The target is a toxin of the RelE/ParE family, from a type II toxin-antitoxin system. Its binding site is largely helical, bordered by strands and a loop, and mixes hydrophobic side chains with charged ones.

Target sequence: MKREIIAYKGYFKEFFENLDAGTQDKILYVLMLLQTQDRIPLKFMRLIEEGLYELRIEYQSNIYRIFFCFDEGRIVILFNGFQKKTEKTPKKEIDKAKILRKEYYGSKNK

The starting design, an 80-residue minibinder: NEIFEFLINFGAKKDPGYKETVEKFKKLMGSEEVRKKFDDVLAEKYPEISGIEDEYEKGFRTEQLIKNPEILKDLVDALQ

Computed backbone of the complex, before any changes:
Amino acid sequence: MKREIIAYKGYFKEFFENLDAGTQDKILYVLMLLQTQDRIPLKFMRLIEEGLYELRIEYQSNIYRIFFCFDEGRIVILFNGFQKKTEKTPKKEIDKAKILRKEYYGSKNK
Amino acid sequence: NEIFEFLINFGAKKDPGYKETVEKFKKLMGSEEVRKKFDDVLAEKYPEISGIEDEYEKGFRTEQLIKNPEILKDLVDALQ
């Protein structure tokens, strides 16, 4: 195992549990790749801004995105996810991810 | 390897007969010779999956395939 995956609060869980079983399986498969592969193919992830990434999942013509960041100790922290309905990632989802990342690092510094 | 470990962990909790078959599959797939045989069996029985060029998509499709308890049982039988 190359990385440990942690979900910050309930944001990922709430997104994940509302998905159909096939989509859940695809997300879990991509998360397994993130845990185990030395290098993650660019088809599965994109840099949004410094320290913030999106995980890219497609299943049966539906497109999903999950925001995450890396932390020390080879940790991946999952934030919010959503189904992409247009070509452009909604600003509100990006802004939410930025806030969650700030909260995560803020709570860690206590 | 890591991909078949992933495939096993998710499905084992939902079906007791599946759990037994999963454990047998894990034991068999510990052998490199059996893993190579599995590739041959997959090519024979599921060429639509074996023929996928993208290794990640093939891995995913294989994972979906073996979540079906009847299919996994047939594959395990073919490997023995």
């Amino acid at each position: 195992m190359k990385r440990e995956i942690i979900a910050y609060k309930g944001y990922f869980k709430e997104f994940f549990e509302n998905l159909d079983a096939g989509t859940q399986d695809k997300i879990l498969y991509v998360l397994m790749l993130l845990q185990t592969q030395d290098r993650i193919p660019l088809k599965f992830m994109r840099l949004i801004e410094e320290g913030l990434y999106e995980l890219r999942i497609e299943y049966q013509s539906n497109i999903y995105r999950i925001f995450f960041c890396f932390d020390e100790g080879r940790i991946v922290i999952l934030f919010n996810g959503f189904q992409k309905k247009t070509e452009k990632t909604p600003k509100k989802e990006i802004d939410k991810a930025k806030i969650l990342r700030k909260e995560y690092y803020g709570s860690k510094n206590k | 390897n890591e991909i078949f470990e992933f495939l096993i962990n998710f499905g084992a909790k939902k079906d007791p007969g599946y759990k037994e078959t999963v454990e047998k599959f894990k034991k068999l797939m510990g052998s490199e010779e059996v893993r190579k045989k599995f590739d041959d069996v997959l090519a024979e029985k599921y060429p639509e999956i074996s023929g996928i060029e993208d290794e990640y998509e093939k891995g995913f499709r294989t994972e979906q395939l073996i979540k079906n308890p009847e299919i996994l049982k047939d594959l395990v039988d073919a490997l023995q």

Nothing here is measured in a lab: both structures and outcomes are computed predictions.

At the start, the binder's fifth helix lies across the target's Asp25, Lys26 and Tyr29, while its first helix meets the target's Leu28 and Met32. Each trial alters the working design, meaning the best variant so far, and is compared with it.

## Trial 1: Leu7Arg and Gly59Val

The binder's Leu7, in helix 1, has no steady target contact, and Gly59, in helix 5, grazes target Tyr29. What is the net effect of Leu7Arg with Gly59Val?

A predicted gain in binding, so both are carried forward. The binder shifts, with Arg7 resting against target Leu28 and Val59 against target Tyr29. Added packing may explain the gain, but neither mutation can be credited alone.

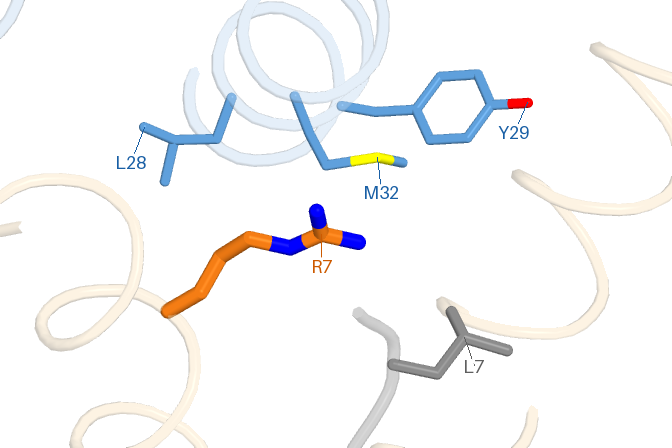
Leu7Arg, with the old binder laid onto the new pose, the old side chain gray, the new one orange, and target Leu28, Tyr29 and Met32 blue. Dashes in these pictures mark polar contacts in a single prediction; a bond that most other predictions lack is treated as absent in the text.

## Trial 2: Phe60Tyr and Gln64Leu

In helix 5, binder Phe60 nestles among target Asp25, Lys26, Tyr29 and Tyr59, and binder Gln64 hydrogen-bonds to that Tyr59. Would skipping Phe60Tyr with Gln64Leu mean missing a better binder?

No, predicted binding falls sharply. The variant cannot be placed reliably, so its contacts are unknown. Either the added hydroxyl or the lost amide could be responsible.

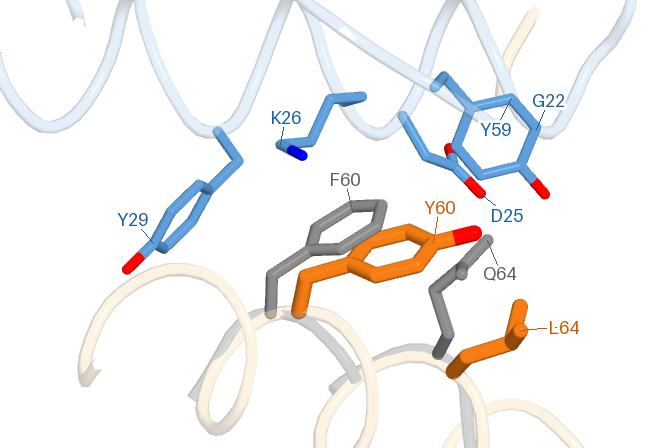
Phe60Tyr and Gln64Leu laid onto the earlier pose, near target Asp25, Lys26, Tyr29 and Tyr59.

## Trial 3: Phe6Glu, Val59Gly and Glu63Phe

In helix 1, binder Phe6 lies against target Phe16 and Leu28. In helix 5, Val59 contacts target Tyr29, which Glu63 only brushes. Do Phe6Glu, Val59Gly and Glu63Phe make a stronger binder or a weaker one?

A much stronger one, by prediction, and it becomes the working design. The pose shifts and Phe63 spreads over target Asp25, Leu28, Tyr29 and Met32, while Glu6 and Gly59 make little contact. Binder Gln64 moves its hydrogen bond from target Tyr59 to Asp25, and binder Glu57 loses its salt bridge to target Lys26. The new ring plausibly suits this largely hydrophobic patch, though this trial does not isolate it.

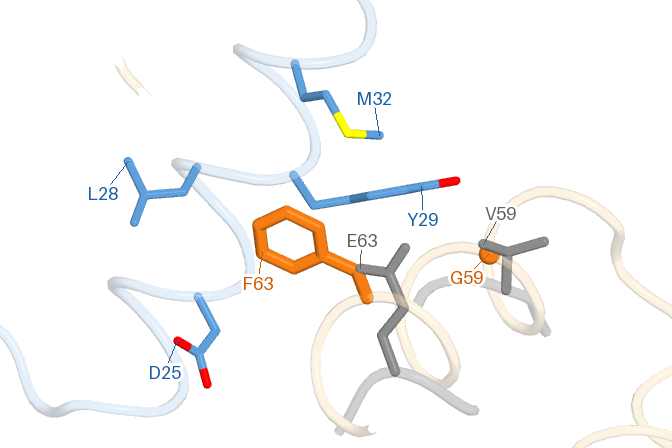
Glu63Phe and Val59Gly beside target Asp25, Leu28, Tyr29 and Met32.

## Trial 4: Glu2Asp, Glu57Arg and Phe60Ala

Binder Glu2 skims target Ala7 and Lys9, Glu57 skims target Lys26, and Phe60 occupies its niche beside target Tyr29. Would you expect Glu2Asp, Glu57Arg and Phe60Ala to destabilise the complex?

Yes, the predicted loss is large, and no dependable pose emerges. Alanine probably leaves a gap, and arginine may repel the target's lysine, but their effects cannot be separated.

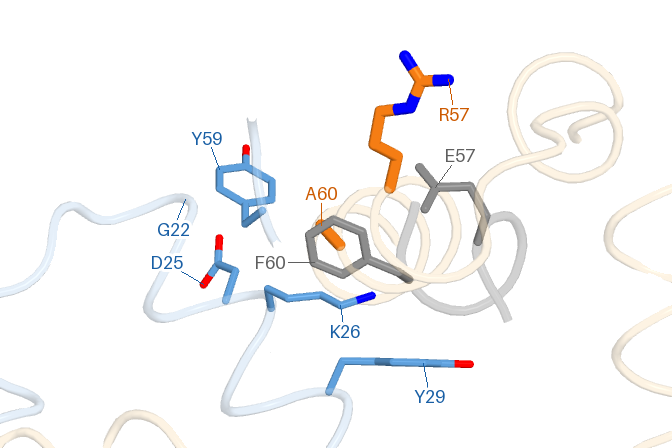
Phe60Ala and Glu57Arg with target Asp25, Lys26, Tyr29 and Tyr59.

## Trial 5: Ile3Leu, Tyr56Glu and Phe60Arg

Binder Ile3 touches target Ile6. In helix 5, Tyr56 lies against target Leu33, Pro41, Lys43 and Phe44, with a backbone hydrogen bond to target Tyr29, which Phe60 also contacts. What do Ile3Leu, Tyr56Glu and Phe60Arg do to binding overall?

They greatly weaken it in the prediction, leaving the pose uncertain. Charged side chains are probably poor substitutes for two well-packed rings.

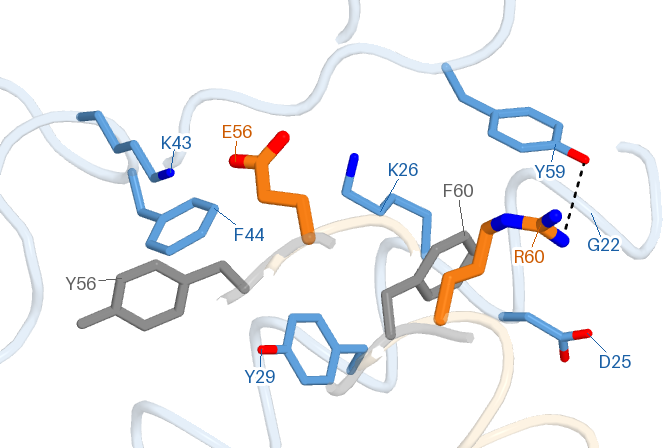
Tyr56Glu and Phe60Arg with target Lys26, Tyr29, Lys43 and Phe44.

## Trial 6: Phe60Trp

Phe60Trp enlarges the binder ring that sits among target Asp25, Lys26, Tyr29 and Tyr59. Would leaving it out cost us a better binder?

No, binding is predicted to decline. Tryptophan keeps those neighbours and adds a backbone hydrogen bond to target Tyr29, but binder Gln64 loses its hold on target Asp25. The bulkier ring may fit only at that neighbour's expense.

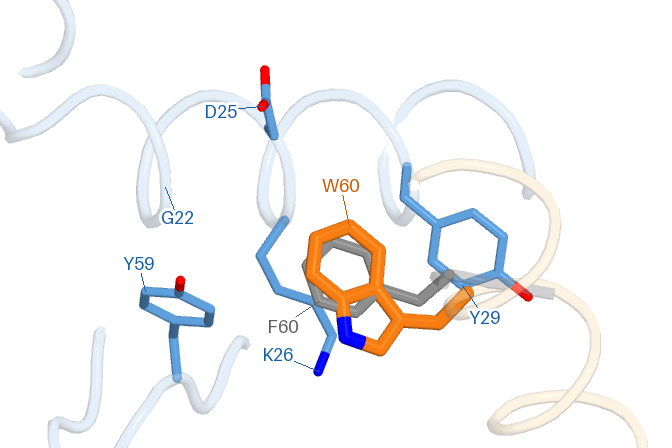
Phe60Trp among target Asp25, Lys26, Tyr29 and Tyr59.

## Trial 7: Glu57Asn, Phe60Ala and Lys67Arg

Along helix 5, Glu57 grazes target Lys26, Phe60 fills its niche, and Lys67 forms a salt bridge with target Asp25. Is the binder stronger or weaker with Glu57Asn, Phe60Ala and Lys67Arg?

Far weaker, as modelled. Arg67 preserves the salt bridge and Asn57 has no steady contact. Ala60 still reaches target Lys26 and Tyr29 but loses Asp25 and Tyr59, and binder Gln64's hydrogen bond disappears. The missing ring is a plausible cause, though it is not tested alone.

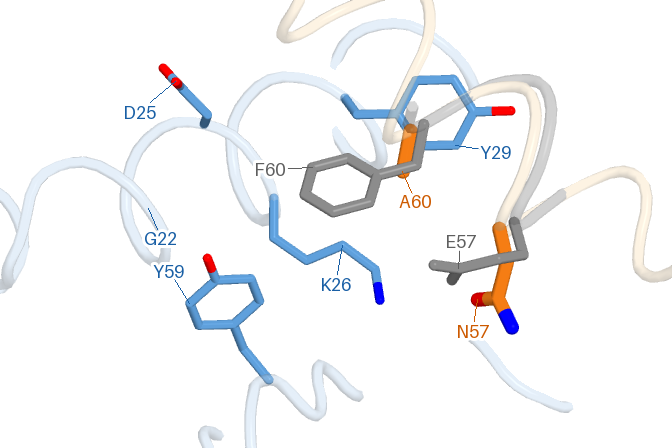
Phe60Ala and Glu57Asn near target Asp25, Lys26, Tyr29 and Tyr59.

## Trial 8: Tyr56Asp

Binder Tyr56 covers target Leu33 and the loop residues Pro41, Lys43 and Phe44. Should Tyr56Asp destabilise the complex?

Yes, severely, according to the prediction. Asp56 forms a salt bridge with target Lys43, but binder Asp54 loses its own to that lysine. The pose shifts, bringing binder Arg7 to target Phe16 and Gln24. Trading one salt bridge for another apparently cannot repay the loss of broad aromatic packing.

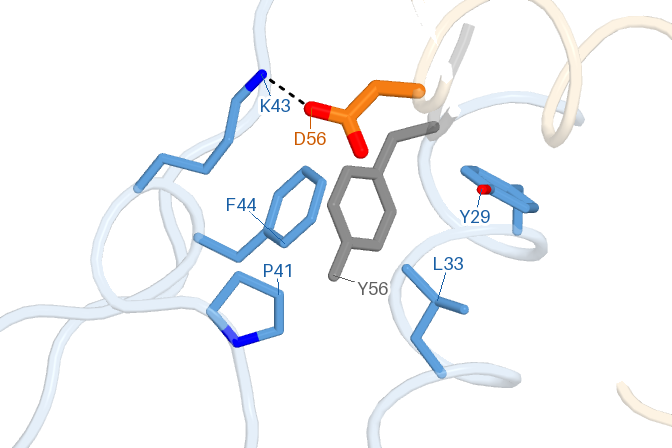
Tyr56Asp with target Tyr29, Leu33, Pro41, Lys43 and Phe44.

## Trial 9: Phe4Ile, Gly59Ile and Phe60Trp

Binder Phe4 rests on target Ala7, their backbones hydrogen-bonded. Gly59 brushes target Tyr29, and Phe60 sits against it. What is the net result of Phe4Ile, Gly59Ile and Phe60Trp?

A large loss in computed binding. In a shifted pose, Ile4 meets target Phe12, Ile59 meets target Tyr29, and Trp60 keeps the old ring's neighbours. However, binder Phe63 leaves target Leu28 and binder Gln64 leaves target Asp25. Extra bulk may be unseating helix 5.

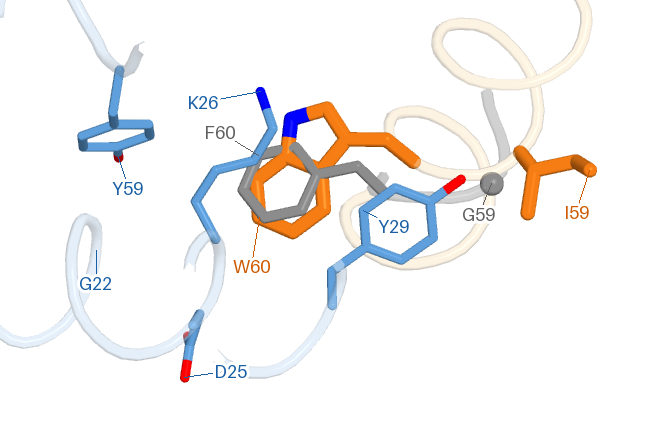
Phe60Trp and Gly59Ile beside target Asp25, Lys26, Tyr29 and Tyr59.

## Trial 10: Phe63Lys

Binder Phe63 spans target Asp25, Leu28, Tyr29 and Met32. Would passing over Phe63Lys mean missing an improvement?

No, expected binding drops steeply. Lysine only grazes target Tyr29, and binder Gln64 lets go of target Asp25, although binder Glu57 regains its salt bridge to target Lys26. This single mutation suggests that the patch needs a broad nonpolar surface, which a flexible, charged chain cannot supply.

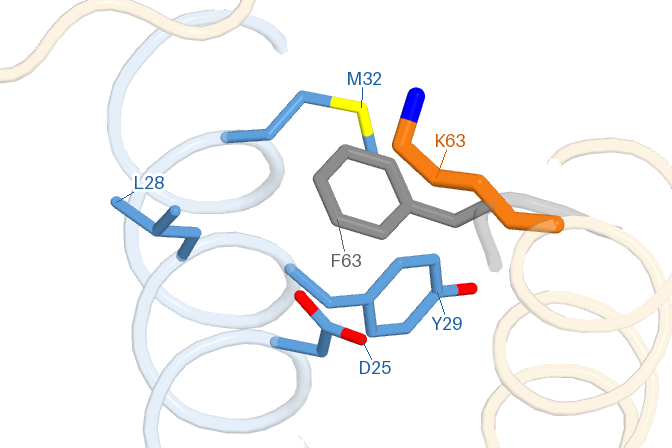
Phe63Lys with target Asp25, Leu28, Tyr29 and Met32.

## Trial 11: Ile3Glu, Tyr56Glu and Phe60Arg

Binder Ile3 contacts target Ile6, while Tyr56 and Phe60 cover the surface around target Tyr29. Do Ile3Glu, Tyr56Glu and Phe60Arg strengthen binding or weaken it?

They are predicted to weaken it greatly, and no trustworthy pose results. Trial 5 shares the two ring replacements and fares similarly, which casts suspicion on that pair.

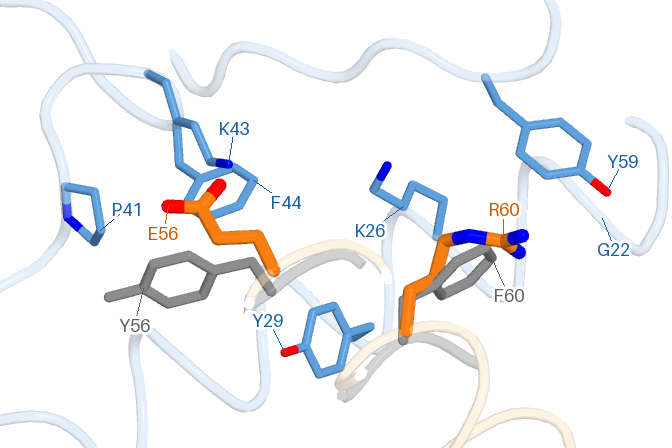
Tyr56Glu and Phe60Arg laid onto the earlier pose, near target Lys26, Tyr29, Lys43 and Phe44.

## Trial 12: Glu2Ala and Lys67Asn

Binder Glu2 lightly touches target Ala7 and Lys9, and Lys67 pairs with the charge of target Asp25. Would Glu2Ala with Lys67Asn make the complex less stable?

No, predicted stability is about the same, and the working design stays unchanged. Ala2 has no steady contact, and Asn67 scarcely reaches target Asp25. The salt bridge seems dispensable, perhaps because water competes well for such charges.

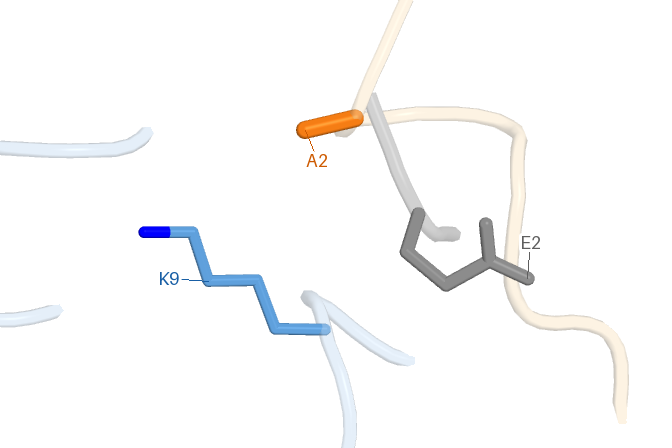
Glu2Ala near target Lys9, with the old binder laid onto the new pose.

## Trial 13: Gln64Gly

Binder Gln64 leans on target Asp25 and hydrogen-bonds to it. What is the net effect of Gln64Gly?

A large predicted loss in binding. Gly64 makes no lasting contact with the target. The missing amide probably matters, though glycine may also loosen the helix that carries Phe60 and Phe63.

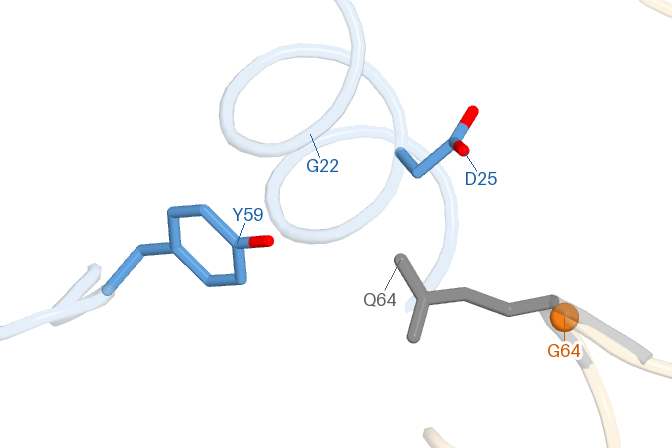
Gln64Gly with target Gly22, Asp25 and Tyr59.

## Trial 14: Ile3Val, Tyr56Asp and Phe60Val

Binder Ile3 sits on target Ile6, Tyr56 against the target loop bearing Phe44, and Phe60 beside target Tyr29. Would omitting Ile3Val, Tyr56Asp and Phe60Val forfeit a better binder?

No, modelled binding is far weaker. The pose shifts, Val3 loses steady contact, and Val60 reaches only target Lys26. Asp56 forms salt bridges with target Lys26 and Lys43, while binder Asp54 loses its bridge. Again, charge pairing seems unable to replace aromatic packing.

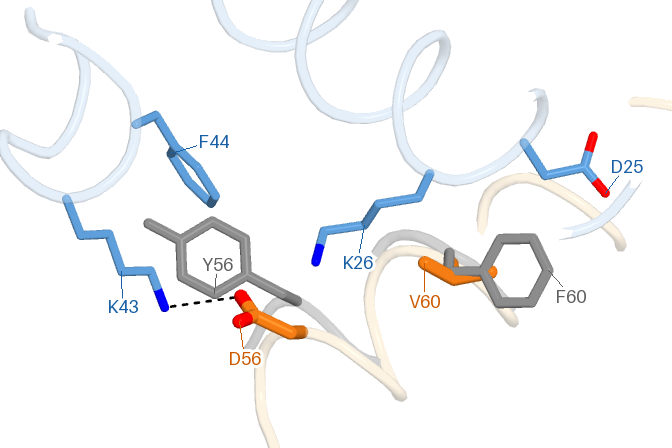
Tyr56Asp and Phe60Val near target Asp25, Lys26, Lys43 and Phe44, with the old binder laid onto the new pose.

## Trial 15: Phe10Gln

In helix 1, binder Phe10 rests against target Met32. Does Phe10Gln give a stronger binder or a weaker one?

A much stronger one in the prediction, so the mutation joins the working design. Gln10 has no steady target contact, so its own interactions do not explain the gain. Elsewhere, binder Asn1 hydrogen-bonds to the backbone of target Ile5, Phe4 reaches target Leu28, and Arg7 forms a salt bridge with target Asp25. Removing the ring may let helix 1 settle more favorably.

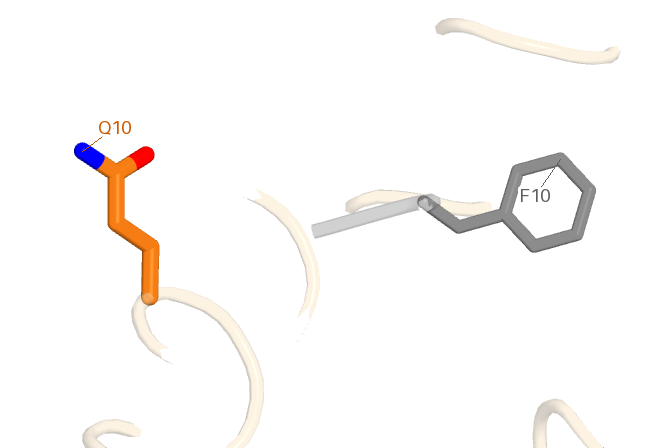
Phe10Gln, with the old binder laid onto the new pose and no target residue close enough to draw.

## Trial 16: Phe63Val

Binder Phe63 still covers target Asp25, Leu28, Tyr29 and Met32. Would you expect Phe63Val to destabilise the complex?

Yes, by a wide predicted margin. Valine reaches only target Tyr29. Binder Gln64 loses target Asp25 and binder Phe4 loses target Met32, while new polar links from binder Arg7 to target Gln24 and binder Glu57 to target Lys26 fail to compensate. Being hydrophobic is apparently not enough here without the ring's reach.

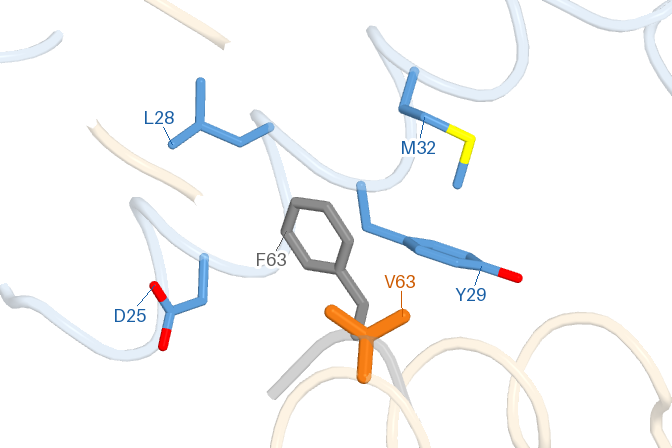
Phe63Val beside target Asp25, Leu28, Tyr29 and Met32.

## Trial 17: Phe4Arg

In helix 1, binder Phe4 now lies among target Leu28, Leu31, Met32 and Gln35. How does Phe4Arg change binding overall?

Computed binding is far weaker. The pose shifts, and Arg4 offers only a hydrogen bond to target Gln35. A charged side chain is probably a poor match for the leucines and methionine there.

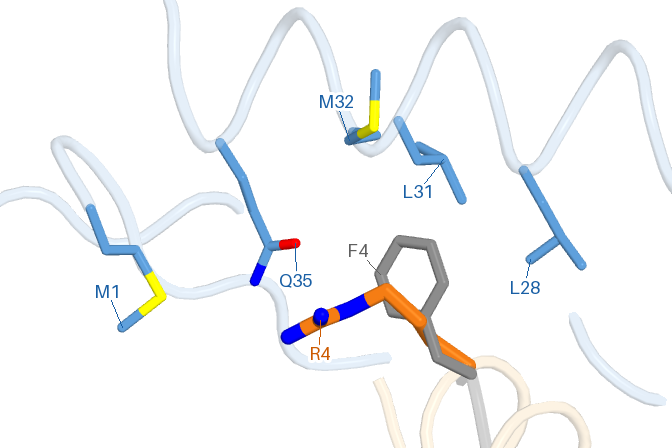
Phe4Arg with target Leu28, Leu31, Met32 and Gln35.

## What this target wants

The best design comes from trial 15 and carries Phe6Glu, Leu7Arg, Phe10Gln and Glu63Phe. It is predicted to bind far better than the start, with a confidently modelled interface.

Its sequence: NEIFEERINQGAKKDPGYKETVEKFKKLMGSEEVRKKFDDVLAEKYPEISGIEDEYEKGFRTFQLIKNPEILKDLVDALQ

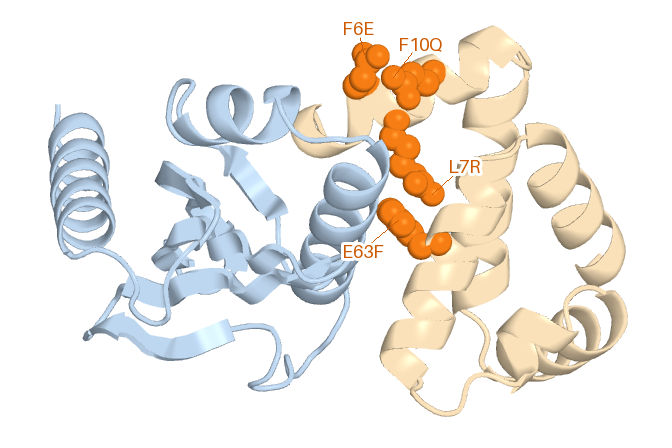
The final complex, with the target pale blue, the binder pale orange, and side chains that differ from the start as orange spheres.

The predictions favor a row of aromatic rings along binder helix 5: Tyr56 against target Leu33, Pro41 and Phe44, Phe60 among target Asp25, Lys26, Tyr29 and Tyr59, and Phe63 reaching target Leu28 and Met32. Beside them, binder Gln64 supplies a hydrogen bond to target Asp25, whereas the salt bridge from binder Lys67 appears optional.

On helix 1, they favor Phe4 against the target's hydrophobic patch and glutamine over phenylalanine at position 10. Binder Arg7 suits target Asp25 and Leu28, though neither it nor Glu6 is tested alone.

They disfavor small or charged replacements for the interface rings, even where new salt bridges form, along with tryptophan at binder position 60 and glycine at 64. The favored binder covers this site with rings sized to fit and places its polar contacts around them.